# Shaping an antibody against a Pseudomonas ABM domain-containing protein

The target, a Pseudomonas ABM domain-containing protein: MSEQVSTLVFIKANDGPRVCTELENRLQQLVSQSLGEPGCLAYSLQRSLTDHHLWLLQGTWQSTDALNAYLCQPPLQMLGGLLSERLVVEMDLHTFSGAVAQVEAVTSSPYAQAFA

The starting antibody Fv, numbered sequentially along each chain: VH: DVQLQESGPSLVKPSQTLSLTCSVTGDSIAGQRSSWIRKFPGNRLEYMGYVVANGSTYYNPSLKSRISITRDTSKNQYYLDLNSVTTEDTATYYCANGGLHYWGQGTLVTVSA VL: DIVLTQSPATLSVTPGNSVSLSCRASQSINQFLHWYQQKSHESPRLLIKYATQSLSGIPSRFSGSGSGTDFTLSINSVETEDFGMYFCQQNNNKPITFGGGTKLEIK

This is the structural model for those sequences.
Amino acid sequence: MSEQVSTLVFIKANDGPRVCTELENRLQQLVSQSLGEPGCLAYSLQRSLTDHHLWLLQGTWQSTDALNAYLCQPPLQMLGGLLSERLVVEMDLHTFSGAVAQVEAVTSSPYAQAFA
Amino acid sequence: DVQLQESGPSLVKPSQTLSLTCSVTGDSIAGQRSSWIRKFPGNRLEYMGYVVANGSTYYNPSLKSRISITRDTSKNQYYLDLNSVTTEDTATYYCANGGLHYWGQGTLVTVSA
Amino acid sequence: DIVLTQSPATLSVTPGNSVSLSCRASQSINQFLHWYQQKSHESPRLLIKYATQSLSGIPSRFSGSGSGTDFTLSINSVETEDFGMYFCQQNNNKPITFGGGTKLEIK
Repeated sequence: MSEQVSTLVFIKANDGPRVCTELENRLQQLVSQSLGEPGCLAYSLQRSLTDHHLWLLQGTWQSTDALNAYLCQPPLQMLGGLLSERLVVEMDLHTFSGAVAQVEAVTSSPYAQAFA
Repeated sequence: DVQLQESGPSLVKPSQTLSLTCSVTGDSIAGQRSSWIRKFPGNRLEYMGYVVANGSTYYNPSLKSRISITRDTSKNQYYLDLNSVTTEDTATYYCANGGLHYWGQGTLVTVSA
Repeated sequence: DIVLTQSPATLSVTPGNSVSLSCRASQSINQFLHWYQQKSHESPRLLIKYATQSLSGIPSRFSGSGSGTDFTLSINSVETEDFGMYFCQQNNNKPITFGGGTKLEIK
């Protein structure tokens, strides 16, 4: 019996004019593309309330096999380009057993959503 | 083996609502993107929209005020409603799941007075 | 909207020969280009995802290449079962769009 698994990607934006706007656009596209991957149960983007350069991508996957297949697909692999384009300074990917807790959409961010 | 099947009327009158059902067997729609695509006479394909696992939807802007895509995971079905149809909505309608990996056989819907 | 232009509109080929089908995007769509085959009276079948990744069960004579704006579907040694329509589709930008298709027919 497969257990659900989750990913968390912490992303630190670079300094610069319009960097966070462009990064948000790119991460929104990544969320939409990732939701189309087989076995994706939830995927969201959140921005830290206290560090405006810190973003979080969260995904819940039907199984470890689904997550492993996704890790090799272009939506996630495109994150490397953010470094070379100087939009981000670091990224930190973590994987966990179990699902990410559901979060209702917040009024200050259209990208944070509750997932079922 | 994953299978999708469209069902619904083959003839709809102008101004009515076109309602179709996609029934899925062999996999759960709960973890999948569930899409509707249509093919017009002349082989033009149009991506109509989708619903994803968290209930979020995408609708083609050309259809936004007329389209609704919903699902019932307990029945493993999802649905298309297209309001206020015209003869230009005559097409073969396909459901597709898993990022268009699996397709139904398609159902021809004719809109005619 | 991203316009995908497929060429040629019709391609006549003798079985055994190789062909290339073109899909050109109006702006960069990176690798988010997918290829479908649709034979007469059948549903579309996904052949290639992300420009180059063949799905399981797709004959090895099909391959995809390209990135950015120029994409190619190659069919090495066309077989009689390959005749039909071929469509490209992008999901880099909304709205999601299809190309106009290329008809592959027997010469």

Nothing was measured in a lab; all structures and binding outcomes here are computed predictions.

## Design 1

Heavy-chain Arg33 to Tyr was paired with light-chain Lys94 to Thr. The arginine had rested against target Gly36, and the lysine had grazed target Ser32. With both replacements, the antibody was predicted to bind less tightly. No reliable pose emerged to show which was responsible.

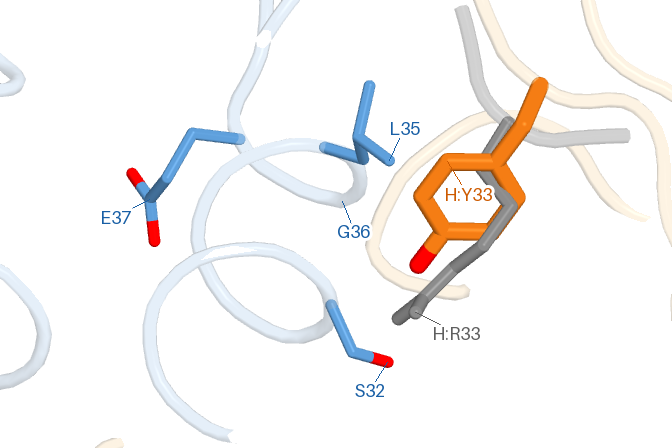
Heavy-chain Arg33 to Tyr overlaid on the earlier pose near target Ser32 and Gly36, with the old side chain gray, the new orange and target residues blue. In every panel, a dashed line is a polar contact in that particular model; the text goes by what most predictions agree on, which may be fewer bonds.

## Design 2

Light-chain Tyr50 to Ser changed a residue that hydrogen-bonded to target Glu37 and lay against target Gln73, Pro74 and Pro75. Given this replacement, the antibody was expected to bind far worse. Its placement became uncertain. Serine keeps a hydroxyl but was probably too short to reach the glutamate or cover the prolines.

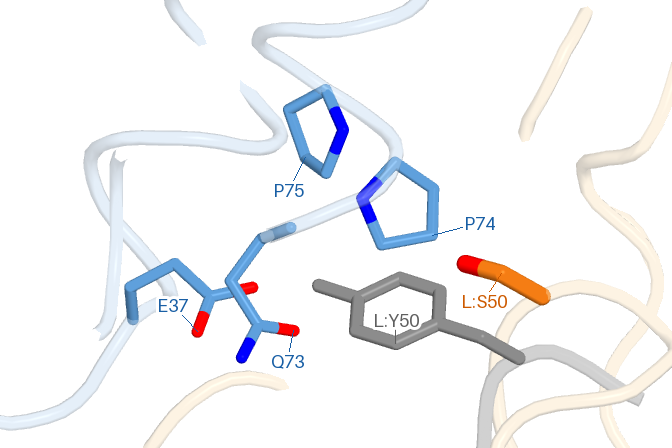
Light-chain Tyr50 to Ser beside target Glu37, Gln73, Pro74 and Pro75.

## Design 3

Heavy-chain Ala53 to Tyr enlarged a side chain touching target Leu41. Introducing it increased predicted affinity, making this the running best. The tyrosine spread across target Leu35, Leu41, Ala42 and Gln102, apparently fitting a largely nonpolar patch that alanine could not span. The pose also shifted: heavy-chain His101 met target Pro38, while heavy-chain Arg33 left target Gly36.

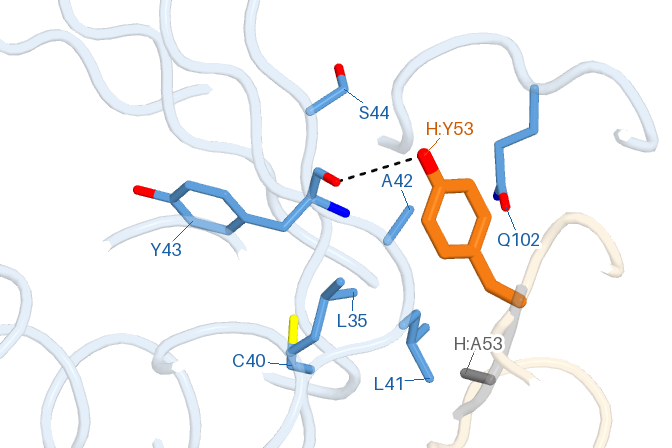
Heavy-chain Ala53 to Tyr among target Leu35, Leu41, Ala42 and Gln102.

## Design 4

Heavy-chain Asp27 to Ala and Gly31 to Glu came together. The aspartate had brushed target Gln62, and the glycine target Cys40 and Leu41. The computed consequence for binding was a loss. The alanine found no steady partner, and light-chain Asn30 lost target Met78. The glutamate leaned on target Leu41, possibly a poor neighbour for a charge.

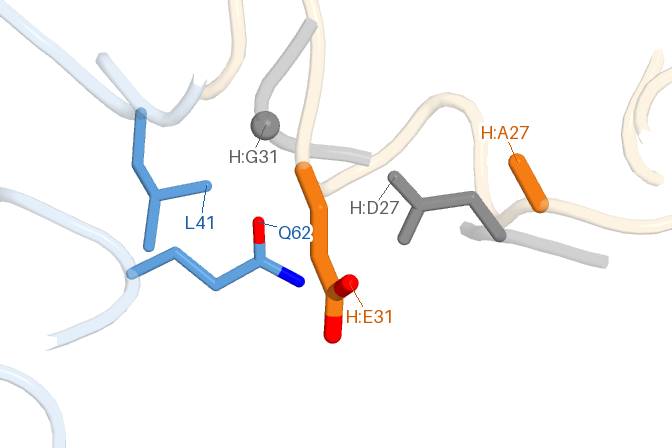
Heavy-chain Gly31 to Glu and Asp27 to Ala near target Leu41 and Gln62.

## Design 5

Heavy-chain Arg33 to Gln accompanied heavy-chain Gly98 to Ala. The arginine had been hydrogen-bonding to the target's Ser32 backbone, with the glycine skimming target Gly36. Predicted affinity climbed, and both replacements joined the running best.

Glutamine kept the bond and settled against target Leu35 and Gly36, while alanine's contact stayed faint. Heavy-chain Val52 also met target Leu35, though light-chain Asn92 lost its backbone hydrogen bond to target Gln33. A closer fit along this helix may explain the pair's gain.

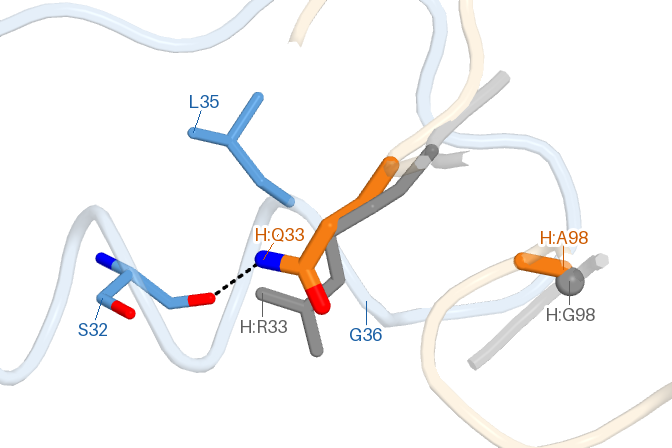
Heavy-chain Arg33 to Gln and Gly98 to Ala near target Ser32, Leu35 and Gly36.

## Design 6

Light-chain Phe32 to Glu and Tyr50 to Ser replaced two rings. Both had covered target Pro74 and Pro75, with phenylalanine also reaching target Gln33 and Met78, and tyrosine target Glu37 and Gln73. The modelled complex bound far less tightly than the running best. It had no dependable pose, plausibly because polar side chains could not replace flat rings against the prolines.

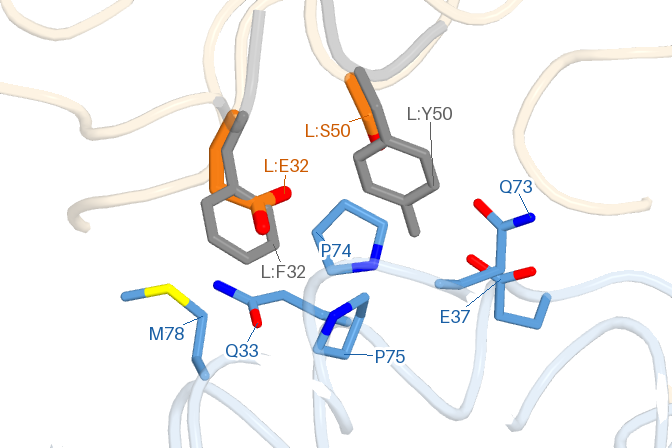
Light-chain Phe32 to Glu and Tyr50 to Ser overlaid on the earlier pose around target Pro74 and Pro75.

## Design 7

Light-chain Phe32 to Met came with light-chain Asn91 to Tyr. The phenylalanine had contacted target Gln33, Pro74, Pro75 and Met78, and the asparagine's backbone had hydrogen-bonded to that glutamine. With this pair, predicted binding was far weaker.

Methionine retained only target Gln33 and Pro75. The new tyrosine touched target Gln33 and, along with light-chain Lys94, hydrogen-bonded to target Ser32, which lost its bonds to heavy-chain Gln33 and Tyr50. Either thinner packing or the rearranged bonds could have been responsible.

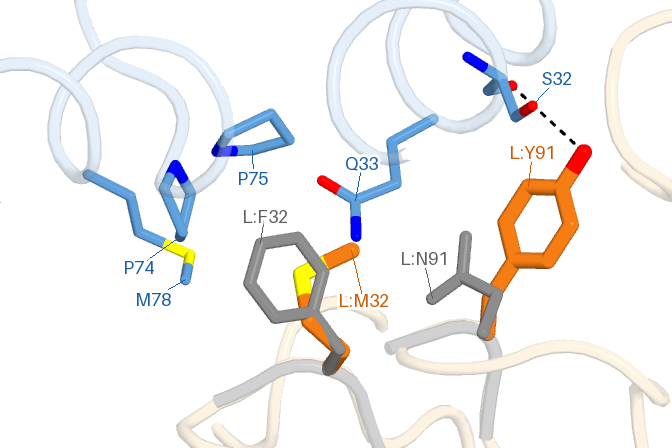
Light-chain Phe32 to Met and Asn91 to Tyr near target Ser32, Gln33 and Pro75.

## Design 8

Heavy-chain His101 to Tyr was combined with light-chain Phe32 to Ile. The histidine had sat against target Pro38, and the phenylalanine against the patch around target Pro75. Given both, the antibody was expected to bind far worse. No trustworthy pose emerged. Branched isoleucine may have substituted poorly for a ring, but its effect was not isolated.

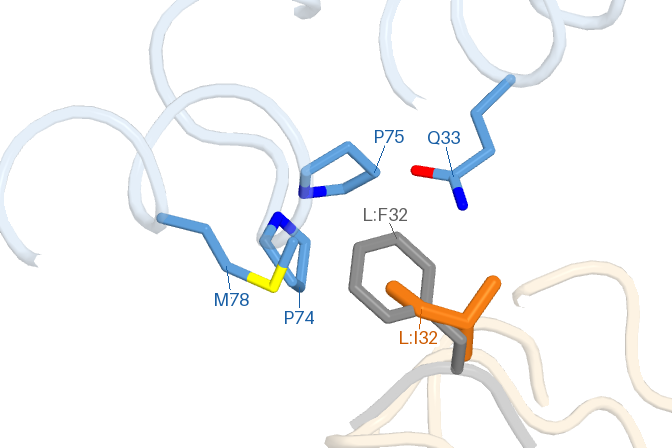
Light-chain Phe32 to Ile beside target Gln33, Pro74, Pro75 and Met78.

## Design 9

Heavy-chain Gly31 to Phe and Ala98 to Pro altered glancing contacts, the first with target Cys40 and Leu41, the second with target Gly36. Introducing them decreased predicted affinity. Phenylalanine pressed against target Leu41, while proline only skimmed target Gly36 and Pro38. These contacts did not explain the loss, though removing glycine or adding proline can strain a loop.

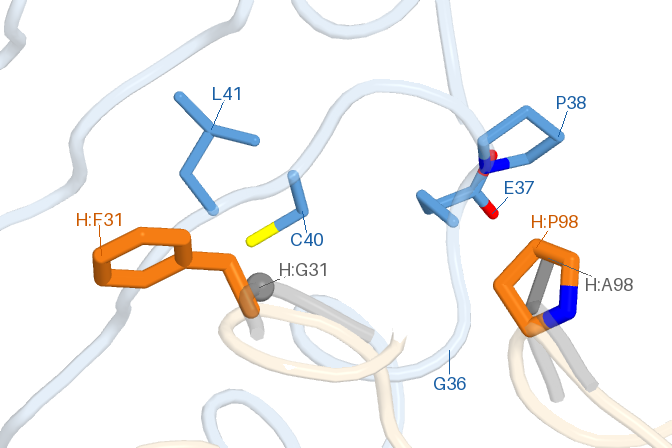
Heavy-chain Gly31 to Phe and Ala98 to Pro near target Gly36, Pro38 and Leu41.

## Design 10

Heavy-chain Tyr53 to Phe removed the hydroxyl from a ring then lying against target Leu35, Ala42 and Tyr43. The computed result was a large loss of binding. Phenylalanine merely grazed target Leu41. The hydroxyl perhaps helped seat the ring, although no hydrogen bond from it was seen.

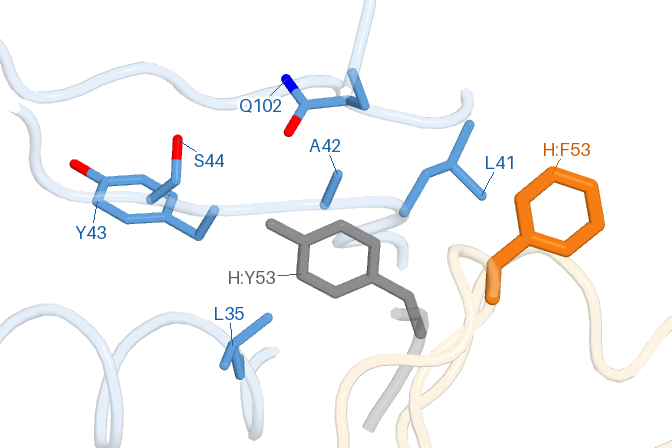
Heavy-chain Tyr53 to Phe among target Leu35, Leu41, Ala42 and Tyr43.

## Design 11

Heavy-chain Ile29 to Ala was paired with light-chain Asn93 to Gln. The isoleucine had lacked a steady target contact, and the asparagine had just reached target Gln29. Modelled affinity rose, and both entered the running best.

The longer glutamine rested against target Gln29, and alanine brushed target Gln62. Heavy-chain Gln32 and His101 gained hydrogen bonds to the target backbone at Gly39 and Gly36, respectively, and light-chain Asn92 regained its bond. These gains apparently outweighed the loss of both heavy-chain bonds to target Ser32 and of heavy-chain Gln33's contact with target Gly36. Neither replacement could be credited alone.

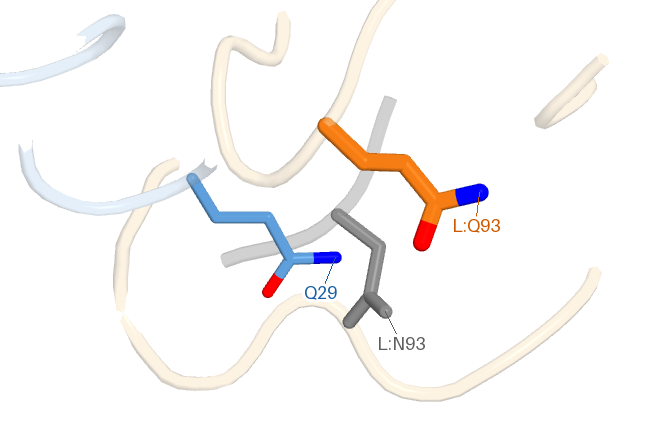
Light-chain Asn93 to Gln beside target Gln29.

## Design 12

Heavy-chain Asn54 to Asp added a charge where the antibody lightly touched target Gln102, Val103 and Ala105. The variant was predicted to bind about as tightly as the running best and was not kept. Aspartate made no lasting contact, suggesting that this edge contributed little.

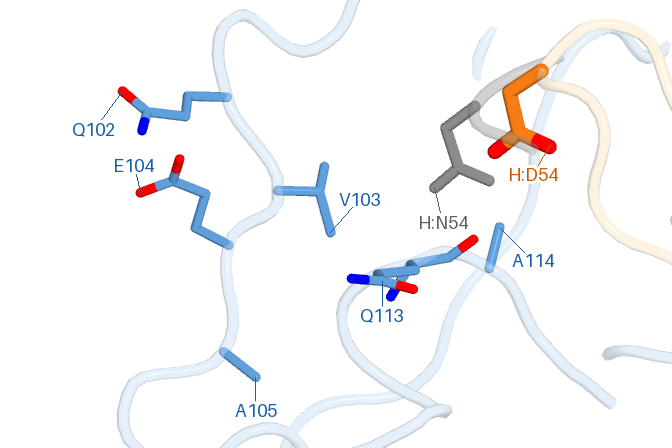
Heavy-chain Asn54 to Asp near target Gln102, Val103 and Ala105.

## Design 13

Light-chain Gln31 to Glu and Lys94 to Ala changed one residue resting on target Pro74 and another grazing target Ser32. With both, modelled binding was far weaker. Glutamate kept the proline contact, alanine had no steady partner, and heavy-chain Gln32 and His101 lost their hydrogen bonds, the histidine also leaving target Pro38. The disturbance seemed to spread across the interface.

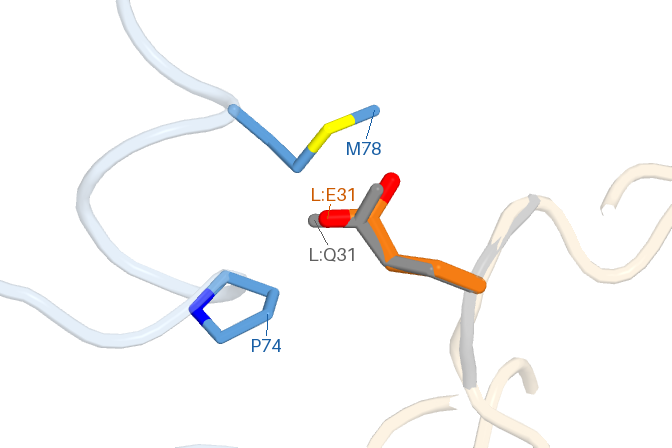
Light-chain Gln31 to Glu near target Pro74 and Met78.

## Design 14

Light-chain Gln31 to Glu, at the contact with target Pro74, was then made alone. The antibody was expected to bind about as well, and the running best stood. The similarly shaped glutamate preserved the contact. This implicated light-chain Lys94 to Ala, alone or in combination, in the previous loss.

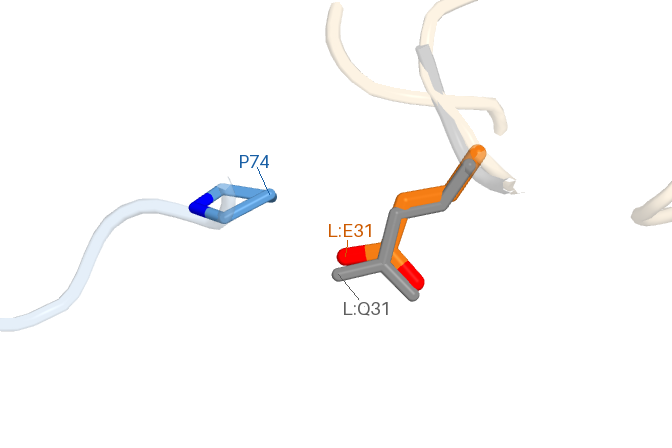
Light-chain Gln31 to Glu beside target Pro74.

## Design 15

Light-chain Tyr50 to Met replaced the residue that hydrogen-bonded to target Glu37 and covered target Gln73, Pro74 and Pro75. Introducing it sharply decreased predicted affinity. No convincing pose remained, suggesting that nonpolar bulk could not stand in for a ring bearing a hydroxyl.

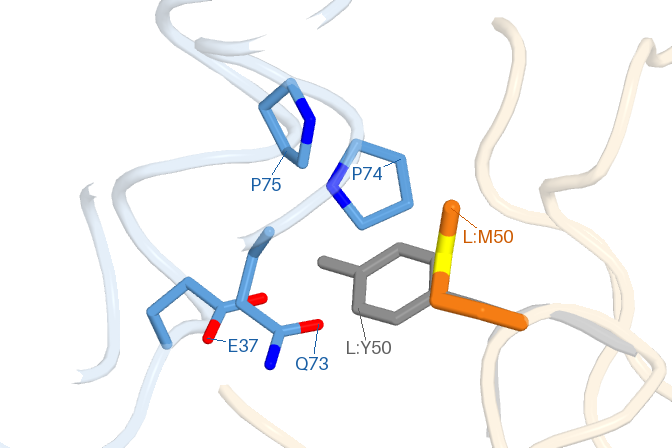
Light-chain Tyr50 to Met overlaid on the earlier pose near target Glu37, Pro74 and Pro75.

## What this target wants

Design 11 was the overall best, predicted to bind far better than the start. It carried heavy-chain Ile29 to Ala, Arg33 to Gln, Ala53 to Tyr and Gly98 to Ala, plus light-chain Asn93 to Gln.

Its sequence: VH: DVQLQESGPSLVKPSQTLSLTCSVTGDSAAGQQSSWIRKFPGNRLEYMGYVVYNGSTYYNPSLKSRISITRDTSKNQYYLDLNSVTTEDTATYYCANAGLHYWGQGTLVTVSA VL: DIVLTQSPATLSVTPGNSVSLSCRASQSINQFLHWYQQKSHESPRLLIKYATQSLSGIPSRFSGSGSGTDFTLSINSVETEDFGMYFCQQNNQKPITFGGGTKLEIK

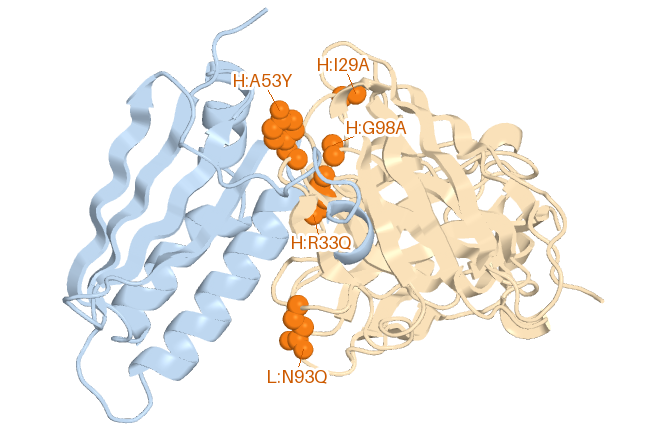
The final complex, with the target pale blue, the antibody pale orange and changed side chains as orange spheres.

The predictions favor aromatic rings over target Pro74 and Pro75: light-chain Phe32, and light-chain Tyr50 with its bond to target Glu37. They also favor tyrosine over alanine or phenylalanine at heavy-chain position 53, although it was not among the final model's main contacts.

Elsewhere they favor polar side chains that reach the target's backbone, as heavy-chain Gln32 and His101 did. Heavy-chain Gln33 and light-chain Gln93 appear to suit target Leu35 and Gln29, respectively, though each arrived with a second replacement.

The predictions argue against removing either light-chain ring and, less certainly because only paired replacements were tried, against enlarging heavy-chain Gly31 or giving up light-chain Lys94.